Student: The target is a tail assembly chaperone from Burkholderiaceae: MNSTVTIGGRTLPVPPASLKSIKRWLKAQQEYLDGSAEYLGELSEFIGATLTRERGGTPDLDRDWLDDVLDVTTIPVVLRAINTAGRIESGEGDQAQSTSTGTSSTPT

The starting antibody Fv is: VH: EVQLLESGGGVVQPGGSLRLSCAASGFTFSDLAMNWVRQAPGRGLEWVSAINDLVDSTYYADSVKGRFTISRDNSKNTLYLQMNSLRAEDTAVYYCAKGPDKFDPLRPLHPLHYWGQGTLVTVSS VL: DIVMTQSPLSLPVTPGEPASISCRSSQSVEKLFLGTFLDWYLQKPGQSPQLLIYLASERASGVPDRFSGSGSGTDFTLKISRVEAEDVGVYYCMQGRSRLQTFGQGTRLEIK

In silico complex, binder last:
Amino acid sequence: MNSTVTIGGRTLPVPPASLKSIKRWLKAQQEYLDGSAEYLGELSEFIGATLTRERGGTPDLDRDWLDDVLDVTTIPVVLRAINTAGRIESGEGDQAQSTSTGTSSTPT
Amino acid sequence: EVQLLESGGGVVQPGGSLRLSCAASGFTFSDLAMNWVRQAPGRGLEWVSAINDLVDSTYYADSVKGRFTISRDNSKNTLYLQMNSLRAEDTAVYYCAKGPDKFDPLRPLHPLHYWGQGTLVTVSS
Amino acid sequence: DIVMTQSPLSLPVTPGEPASISCRSSQSVEKLFLGTFLDWYLQKPGQSPQLLIYLASERASGVPDRFSGSGSGTDFTLKISRVEAEDVGVYYCMQGRSRLQTFGQGTRLEIK
């Protein structure tokens, strides 16, 4: 079962964001002032790159259409769906932890 | 289960140096931001430093900038805080803290979900 | 730096009664489209801090539902609907909006 979002009268599948997109978006959040043209441009790129992913997305999605339907009401919904897509396998709710038990050397 | 264990605290004279370590287990260390937070005796919490490998960035509170250096060795799952030119006001319990287990593209540094037990640094002559 | 101001600094409470702690920031702790970067932590006597609330209102895993957070912009409140003896400790708000994270001064909750 995949995460989906309904925007602009269409229901789109929402894959998890790629590590590449996440890294780029994290740098943009640190670099640009909220609401600046640069901030909004990087936000649009993050959403567009994610929704057009070959795996689980819509690779031929019209990016101009997407920018037209993204607004103050739809952006939060899409971002929540992207975050949820990264967490679907943990639907039991009581996870959180890696199973790794790093016990190796500590510096002296 | 996530575990964070600080060590390296002790008593040191003003102007001295110490290196704190935080041994981490129970998660993929290299993908997550790590923090140092301190608490002077009888005082509140003060954030000290953070390191975020995903964007190759280190951050410091003004009170320690230029004197403290945060680093990590991902092959050893260990976070470090090198403290130089120590002052009496650096006396505190130092906590290592980590954000959520899973990378959150909306909030990669925040909140501080896991905390170690702390290690005491006393700067006194 | 974003300054976080808590009130009251000391809060004696009778067990079973409600408690309310205020936190005010010197500037907005909201990030456009990303949420409200306001956490609450509890430090019980002799223990490390523990996360209670994040994103102003989301309870961390394992936190009882008698704890609730609310607020927006610069004004935030932590409420405990019915204080229990195990709730004693110091409560801190913290902003994670900026790269230079900052804590409030703390509110000491005590049983009277």

Tutor: Every structure and every effect on binding discussed here is a computed prediction, not a measurement.

Student: With each chain numbered sequentially, H: for heavy, L: for light and no prefix for the target, would H:F27->L/H:Y114->R bind better or worse than the starting design?

Tutor: Neither; it is predicted to be about the same. H:Y114 in CDR-H3 rests against Q97, and arginine gives that up in a different pose. Position H:27 in CDR-H1 has no stable contact either way. The starting design remains the parent, the best so far.

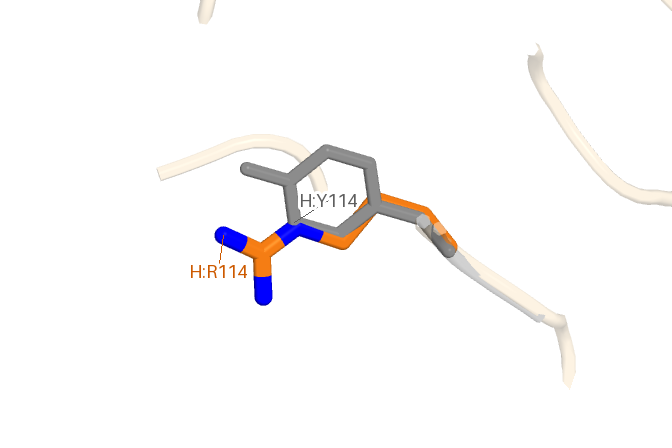
H:Y114->R, with the old binder laid onto the new pose; close-ups show old side chains in gray, new ones in orange and any nearby target residues in blue. In every panel, a dashed line is a polar contact in that particular model; the text follows the consensus of the predictions, so the two can differ.

Student: With L:K31->R, is binding tightened or loosened?

Tutor: Seemingly neither, in the prediction. This CDR-L1 lysine only grazes Q29 and D34. Arginine packs against both, hydrogen bonds to the Q29 backbone and forms a salt bridge with D34. The contacts don't explain why that brings no gain, and the parent stays.

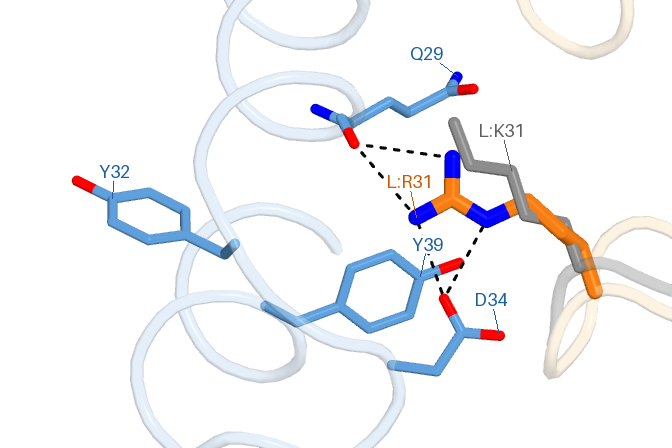
L:K31->R beside target Q29, Y32, D34 and Y39.

Student: Where does H:P108->A land relative to the parent?

Tutor: On par, as modelled. The CDR-H3 proline leans on L26 in a target helix, which the smaller alanine hardly reaches. Proline's packing apparently adds little, and the mutation is set aside.

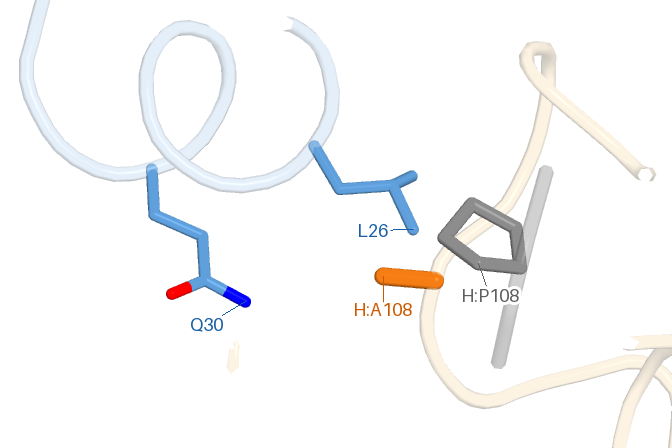
H:P108->A near target L26 and Q30, with the old binder superimposed.

Student: How does H:P105->Y/H:P108->L look for binding?

Tutor: Promising: predicted binding improves. In CDR-H3, H:Y105 retains the proline's backbone hydrogen bond to Q29, adds one to the N83 backbone, and packs against I22, W25, F46, I82 and N83. H:L108 reaches Q30 as well as L26. Nearby, H:F103 picks up G86 and S90, and H:L106 meets N83. Larger side chains probably cover this mostly nonpolar helical surface better, though this design cannot divide the credit. It becomes the parent.

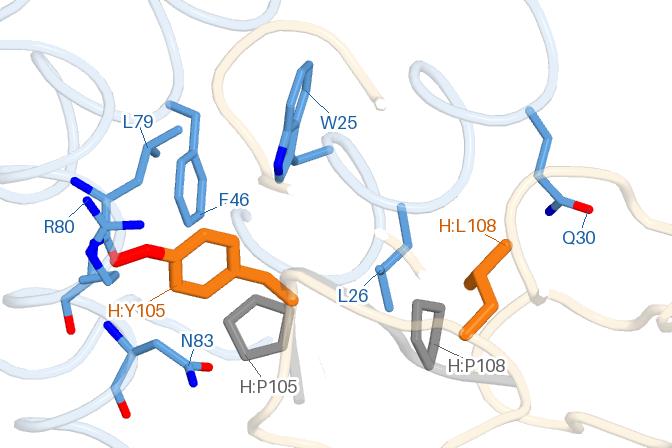
H:P105->Y/H:P108->L among target W25, L26, Q30, F46 and N83.

Student: Does H:D101->H/H:F103->L undermine what the parent does well?

Tutor: No, it is predicted to keep pace. In CDR-H3, histidine removes a negative charge close to E92, while leucine only skims the target where phenylalanine lies against I22, G86 and S90. Relieved repulsion may offset lost packing, or neither may matter much. Neither mutation is kept.

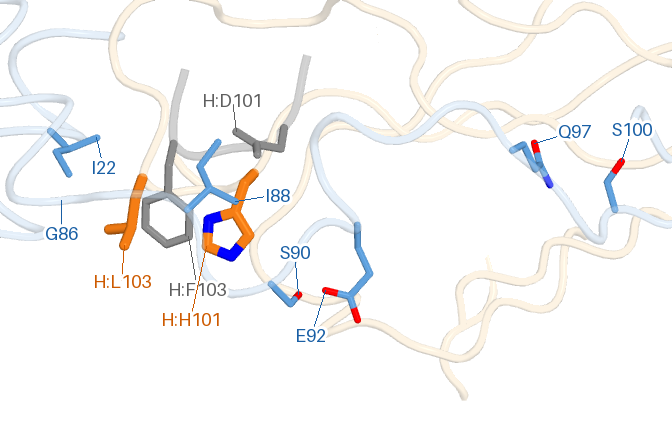
H:D101->H/H:F103->L with target I22, G86, S90 and E92.

Student: What is the expected outcome of L:A60->F?

Tutor: Likely comparable to the parent. Neither residue at this CDR-L2 position holds a target contact, so the ring seems to have nothing to grip. The pose shifts and H:L106 loses its packing against N83. Alanine stays.

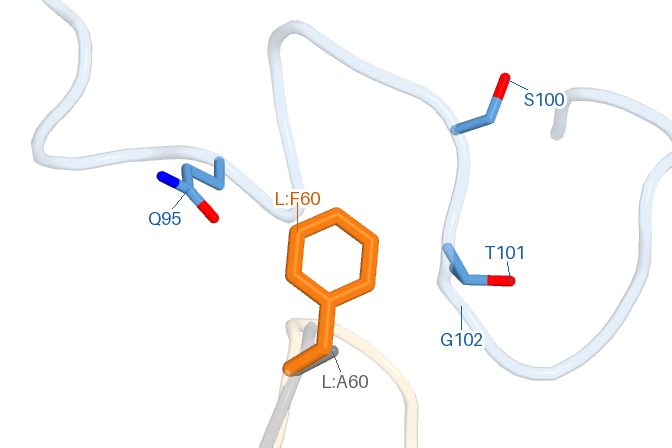
L:A60->F with target Q95, S100, T101 and G102, the old binder superimposed.

Student: Would L:G96->R bind better or worse than the parent?

Tutor: Better, according to the prediction. Neither residue at this CDR-L3 position steadily touches the target, so the effect is presumably indirect. As the pose shifts, H:L106 gains backbone hydrogen bonds to W25 and Q29 and packs against F46. Meanwhile, H:F103 leaves I22, and H:Y105 loses its hydrogen bonds to Q29 and the N83 backbone. Replacing a flexible glycine with a bulky residue may reseat CDR-H3. This is the new parent.

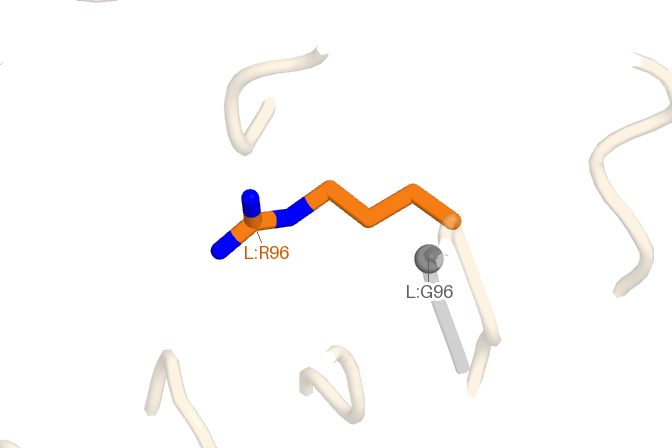
L:G96->R, with no target residue close enough to draw.

Student: Does H:D101->R/H:F103->D tighten or loosen binding?

Tutor: Neither, by the look of the model. In this parent, H:D101 has no lasting contact and H:F103 merely brushes N83 and R87. Neither replacement engages the target, so there is probably little to lose at these CDR-H3 positions. The parent stands.

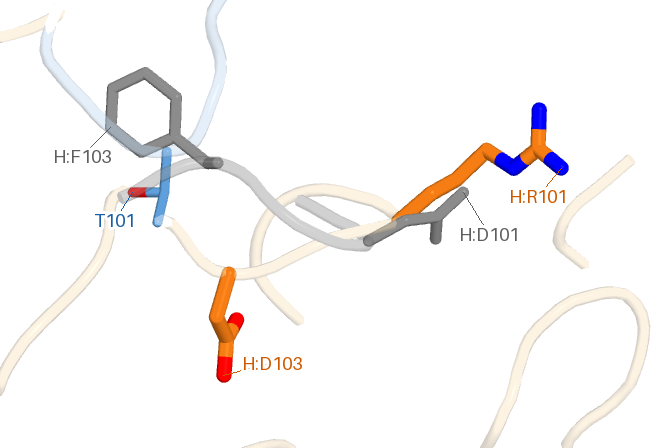
H:D101->R/H:F103->D with target T101, the old binder superimposed.

Student: Where does H:S57->F/L:Y54->V land?

Tutor: Below the parent in predicted binding. H:S57 in CDR-H2 hydrogen bonds to Q30; phenylalanine has no hydroxyl and scarcely touches it. Framework position L:54 has no stable contact before or after. The lost bond is the likelier cause, although the mutations come together. Both are dropped.

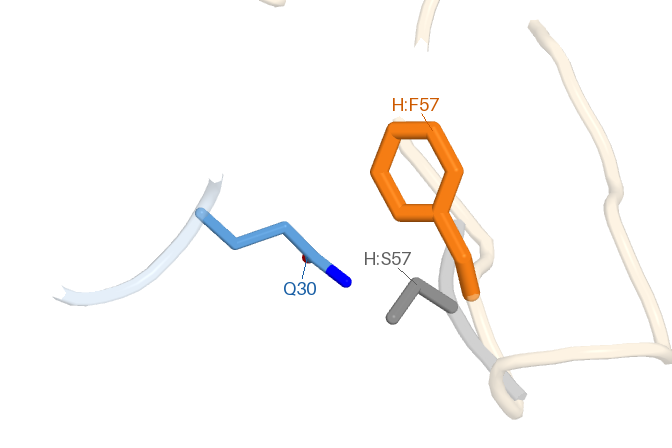
H:S57->F beside target Q30.

Student: How does H:V55->I look?

Tutor: Unremarkable, with computed binding about unchanged. The CDR-H2 valine sits against L26, K27 and Q30. Isoleucine adds K23, but H:L54 and H:L108 both lose their packing with L26. The extra bulk seems only to redistribute contact, and valine stays.

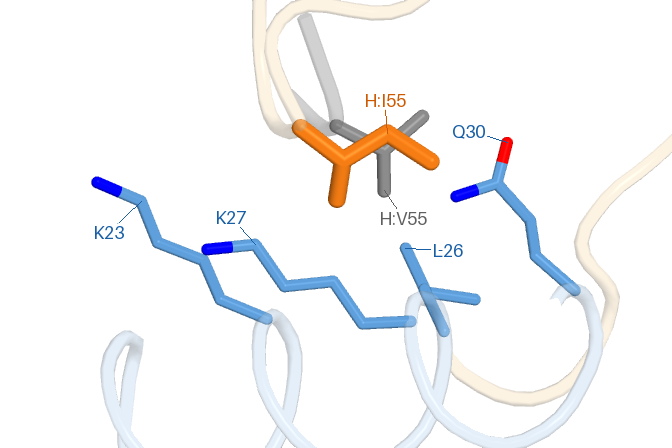
H:V55->I with target K23, L26, K27 and Q30.

Student: Does L:Y54->W undermine the parent?

Tutor: No, it keeps pace in the prediction. Neither aromatic residue makes a steady target contact from this framework position, so the larger ring has no evident use. It is not adopted.

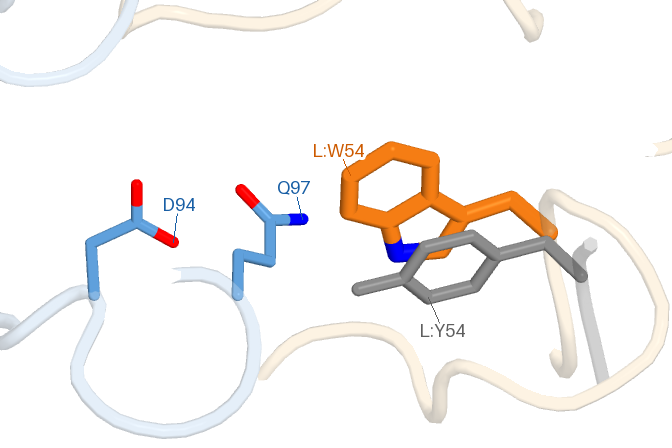
L:Y54->W with target D94 and Q97.

Student: What should we expect from H:L108->P?

Tutor: Predicted binding is severely impaired. Leucine packs against L26, Q29 and Q30, and its backbone hydrogen bonds to Q29. Restoring proline leaves only the L26 contact. H:Y59 also loses its packing with Q30, and H:L106 its backbone bond to W25. Proline has less reach, no backbone NH and a constrained ring, any of which could unsettle CDR-H3. This reversal isolates H:L108 as important in the present parent, which retains it.

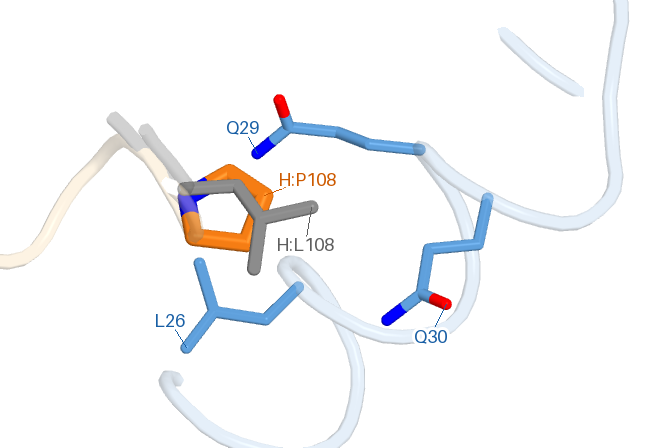
H:L108->P beside target L26, Q29 and Q30.

Student: Would H:Y114->D bind better or worse?

Tutor: About the same, as modelled. Aspartate loses the tyrosine's contact with Q97, just as arginine does, suggesting that this contact between CDR-H3 and a target loop is dispensable. The parent is unchanged.

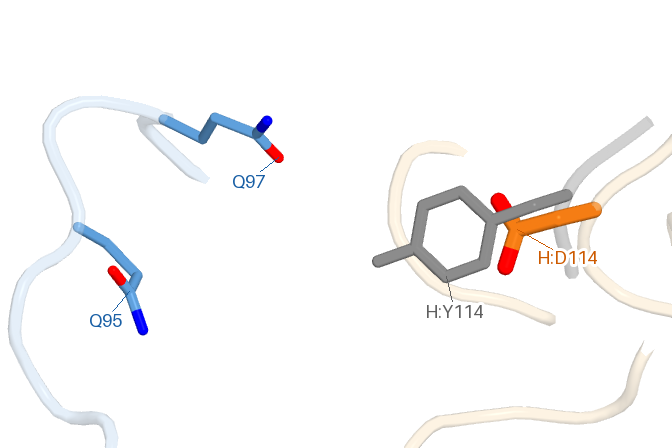
H:Y114->D with target Q95 and Q97.

Student: With H:S57->R, is binding tightened or loosened?

Tutor: Loosened, by the look of the prediction. Arginine lies against Q30 but does not reproduce serine's hydrogen bond. Together with the phenylalanine design, this suggests that a small polar side chain fits this part of CDR-H2 better than a bulky one. Serine stays.

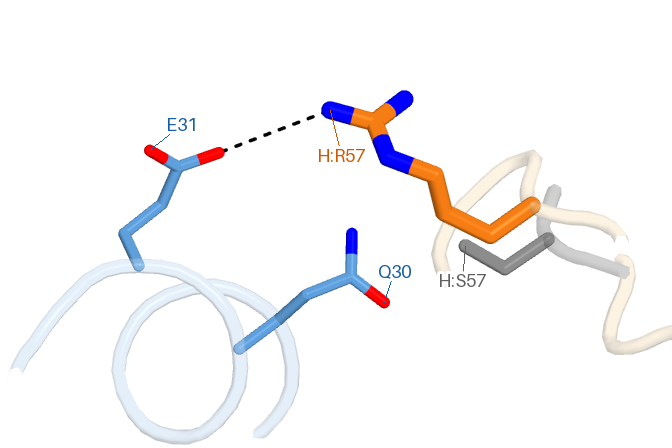
H:S57->R near target Q30 and E31.

Student: Where does L:Y54->Q land relative to the parent?

Tutor: On par in predicted binding. Glutamine, like tyrosine, has no persistent target contact, so this framework site apparently does not need a ring. The parent carries on.

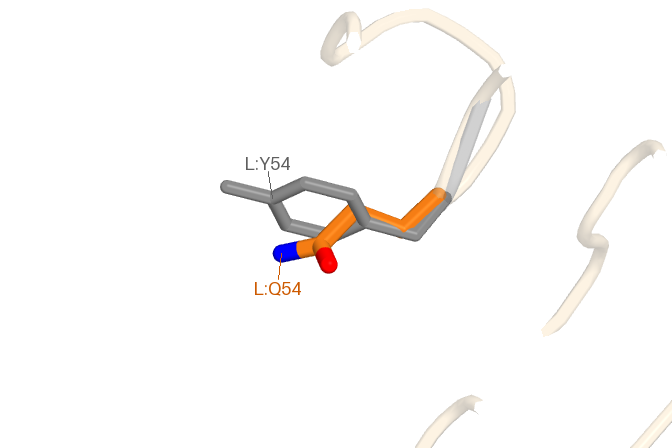
L:Y54->Q with the old binder superimposed and no target residue close enough to draw.

Student: How does L:L32->G/L:Y54->D look for binding?

Tutor: Very poor; predicted binding deteriorates sharply. L:L32 in CDR-L1 packs against D34 and Y39 and makes backbone hydrogen bonds to both. Glycine loses all of this, perhaps because the leucine side chain holds the backbone in place. Packing of H:L54 with K23 and H:Y59 with Q30 also disappears. Position L:54 still has no stable contact and tolerates tryptophan and glutamine, so suspicion falls on glycine, though aspartate is not tested alone. Neither is kept.

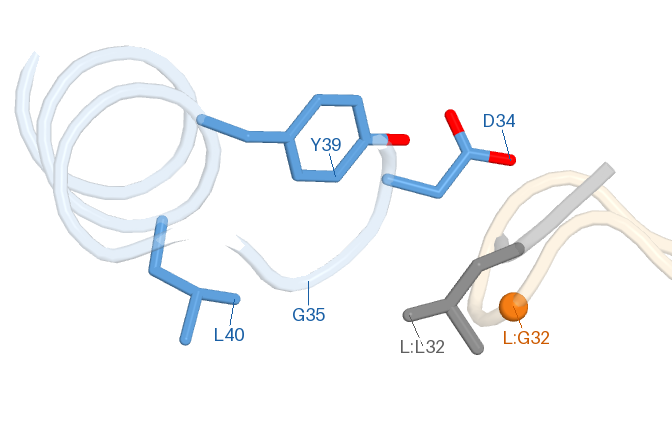
L:L32->G with target D34, G35, Y39 and L40.

Student: Does L:L34->E undermine what the parent does well?

Tutor: Yes, it is predicted to weaken binding. This CDR-L1 leucine rests against W25 and Q29. Glutamate keeps Q29 and gains a hydrogen bond to Y39, but loses W25. A charged group is probably a poor substitute for nonpolar packing against tryptophan, even with the new bond. Leucine stays.

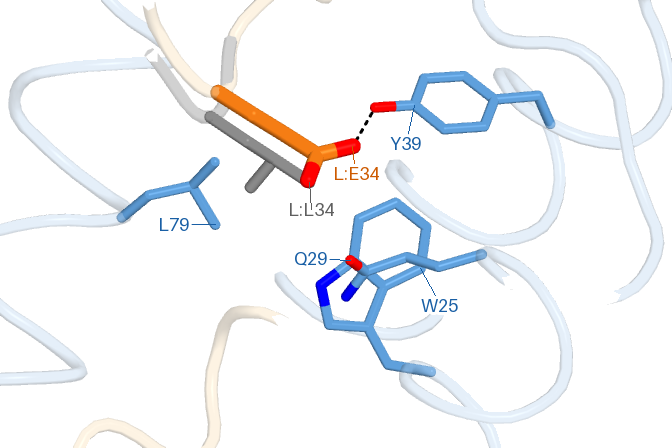
L:L34->E among target W25, Q29, Y39 and L79.

Student: Which design is best overall?

Tutor: The one carrying H:P105->Y/H:P108->L/L:G96->R. Its predicted binding is far better than the starting design's, with moderate confidence in the modelled interface. Its sequence is: VH: EVQLLESGGGVVQPGGSLRLSCAASGFTFSDLAMNWVRQAPGRGLEWVSAINDLVDSTYYADSVKGRFTISRDNSKNTLYLQMNSLRAEDTAVYYCAKGPDKFDYLRLLHPLHYWGQGTLVTVSS VL: DIVMTQSPLSLPVTPGEPASISCRSSQSVEKLFLGTFLDWYLQKPGQSPQLLIYLASERASGVPDRFSGSGSGTDFTLKISRVEAEDVGVYYCMQRRSRLQTFGQGTRLEIK

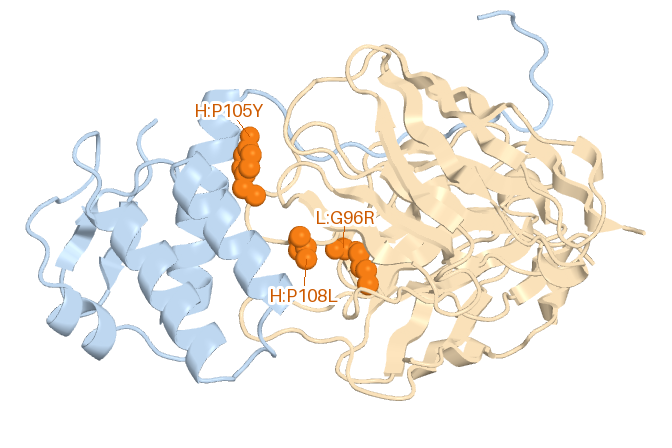
The final complex, with the target pale blue, the binder pale orange and the side chains of H:P105->Y/H:P108->L/L:G96->R as orange spheres.

Student: What does this target want from a binder?

Tutor: The predictions favor hydrophobic side chains against its helices, supported by backbone hydrogen bonds. In CDR-H3, that means leucine at H:108 against L26, Q29 and Q30. Beside it, H:L106 covers F46, L79 and N83 while bonding to W25 and Q29, and H:Y105 meets I22 and G86, though neither is tested alone. Arginine at L:96 appears to help indirectly.

In CDR-H2, they favor aliphatic residues at H:54 and H:55 around L26, and a small serine at H:57, which joins H:Y59 in hydrogen bonding to Q30. In CDR-L1, they favor leucine at L:32 against D34 and Y39, and at L:34 against W25. L:F33 covers L43, V72, I75 and P76, and L:R97 in CDR-L3 pairs with D34, although neither is varied.

The predictions argue against proline at H:108, bulk at H:57, negative charge at L:34 and probably glycine at L:32. Extra contacts alone, as at L:31 or H:55, need not improve predicted binding, so judge each mutation by what it does to the whole interface.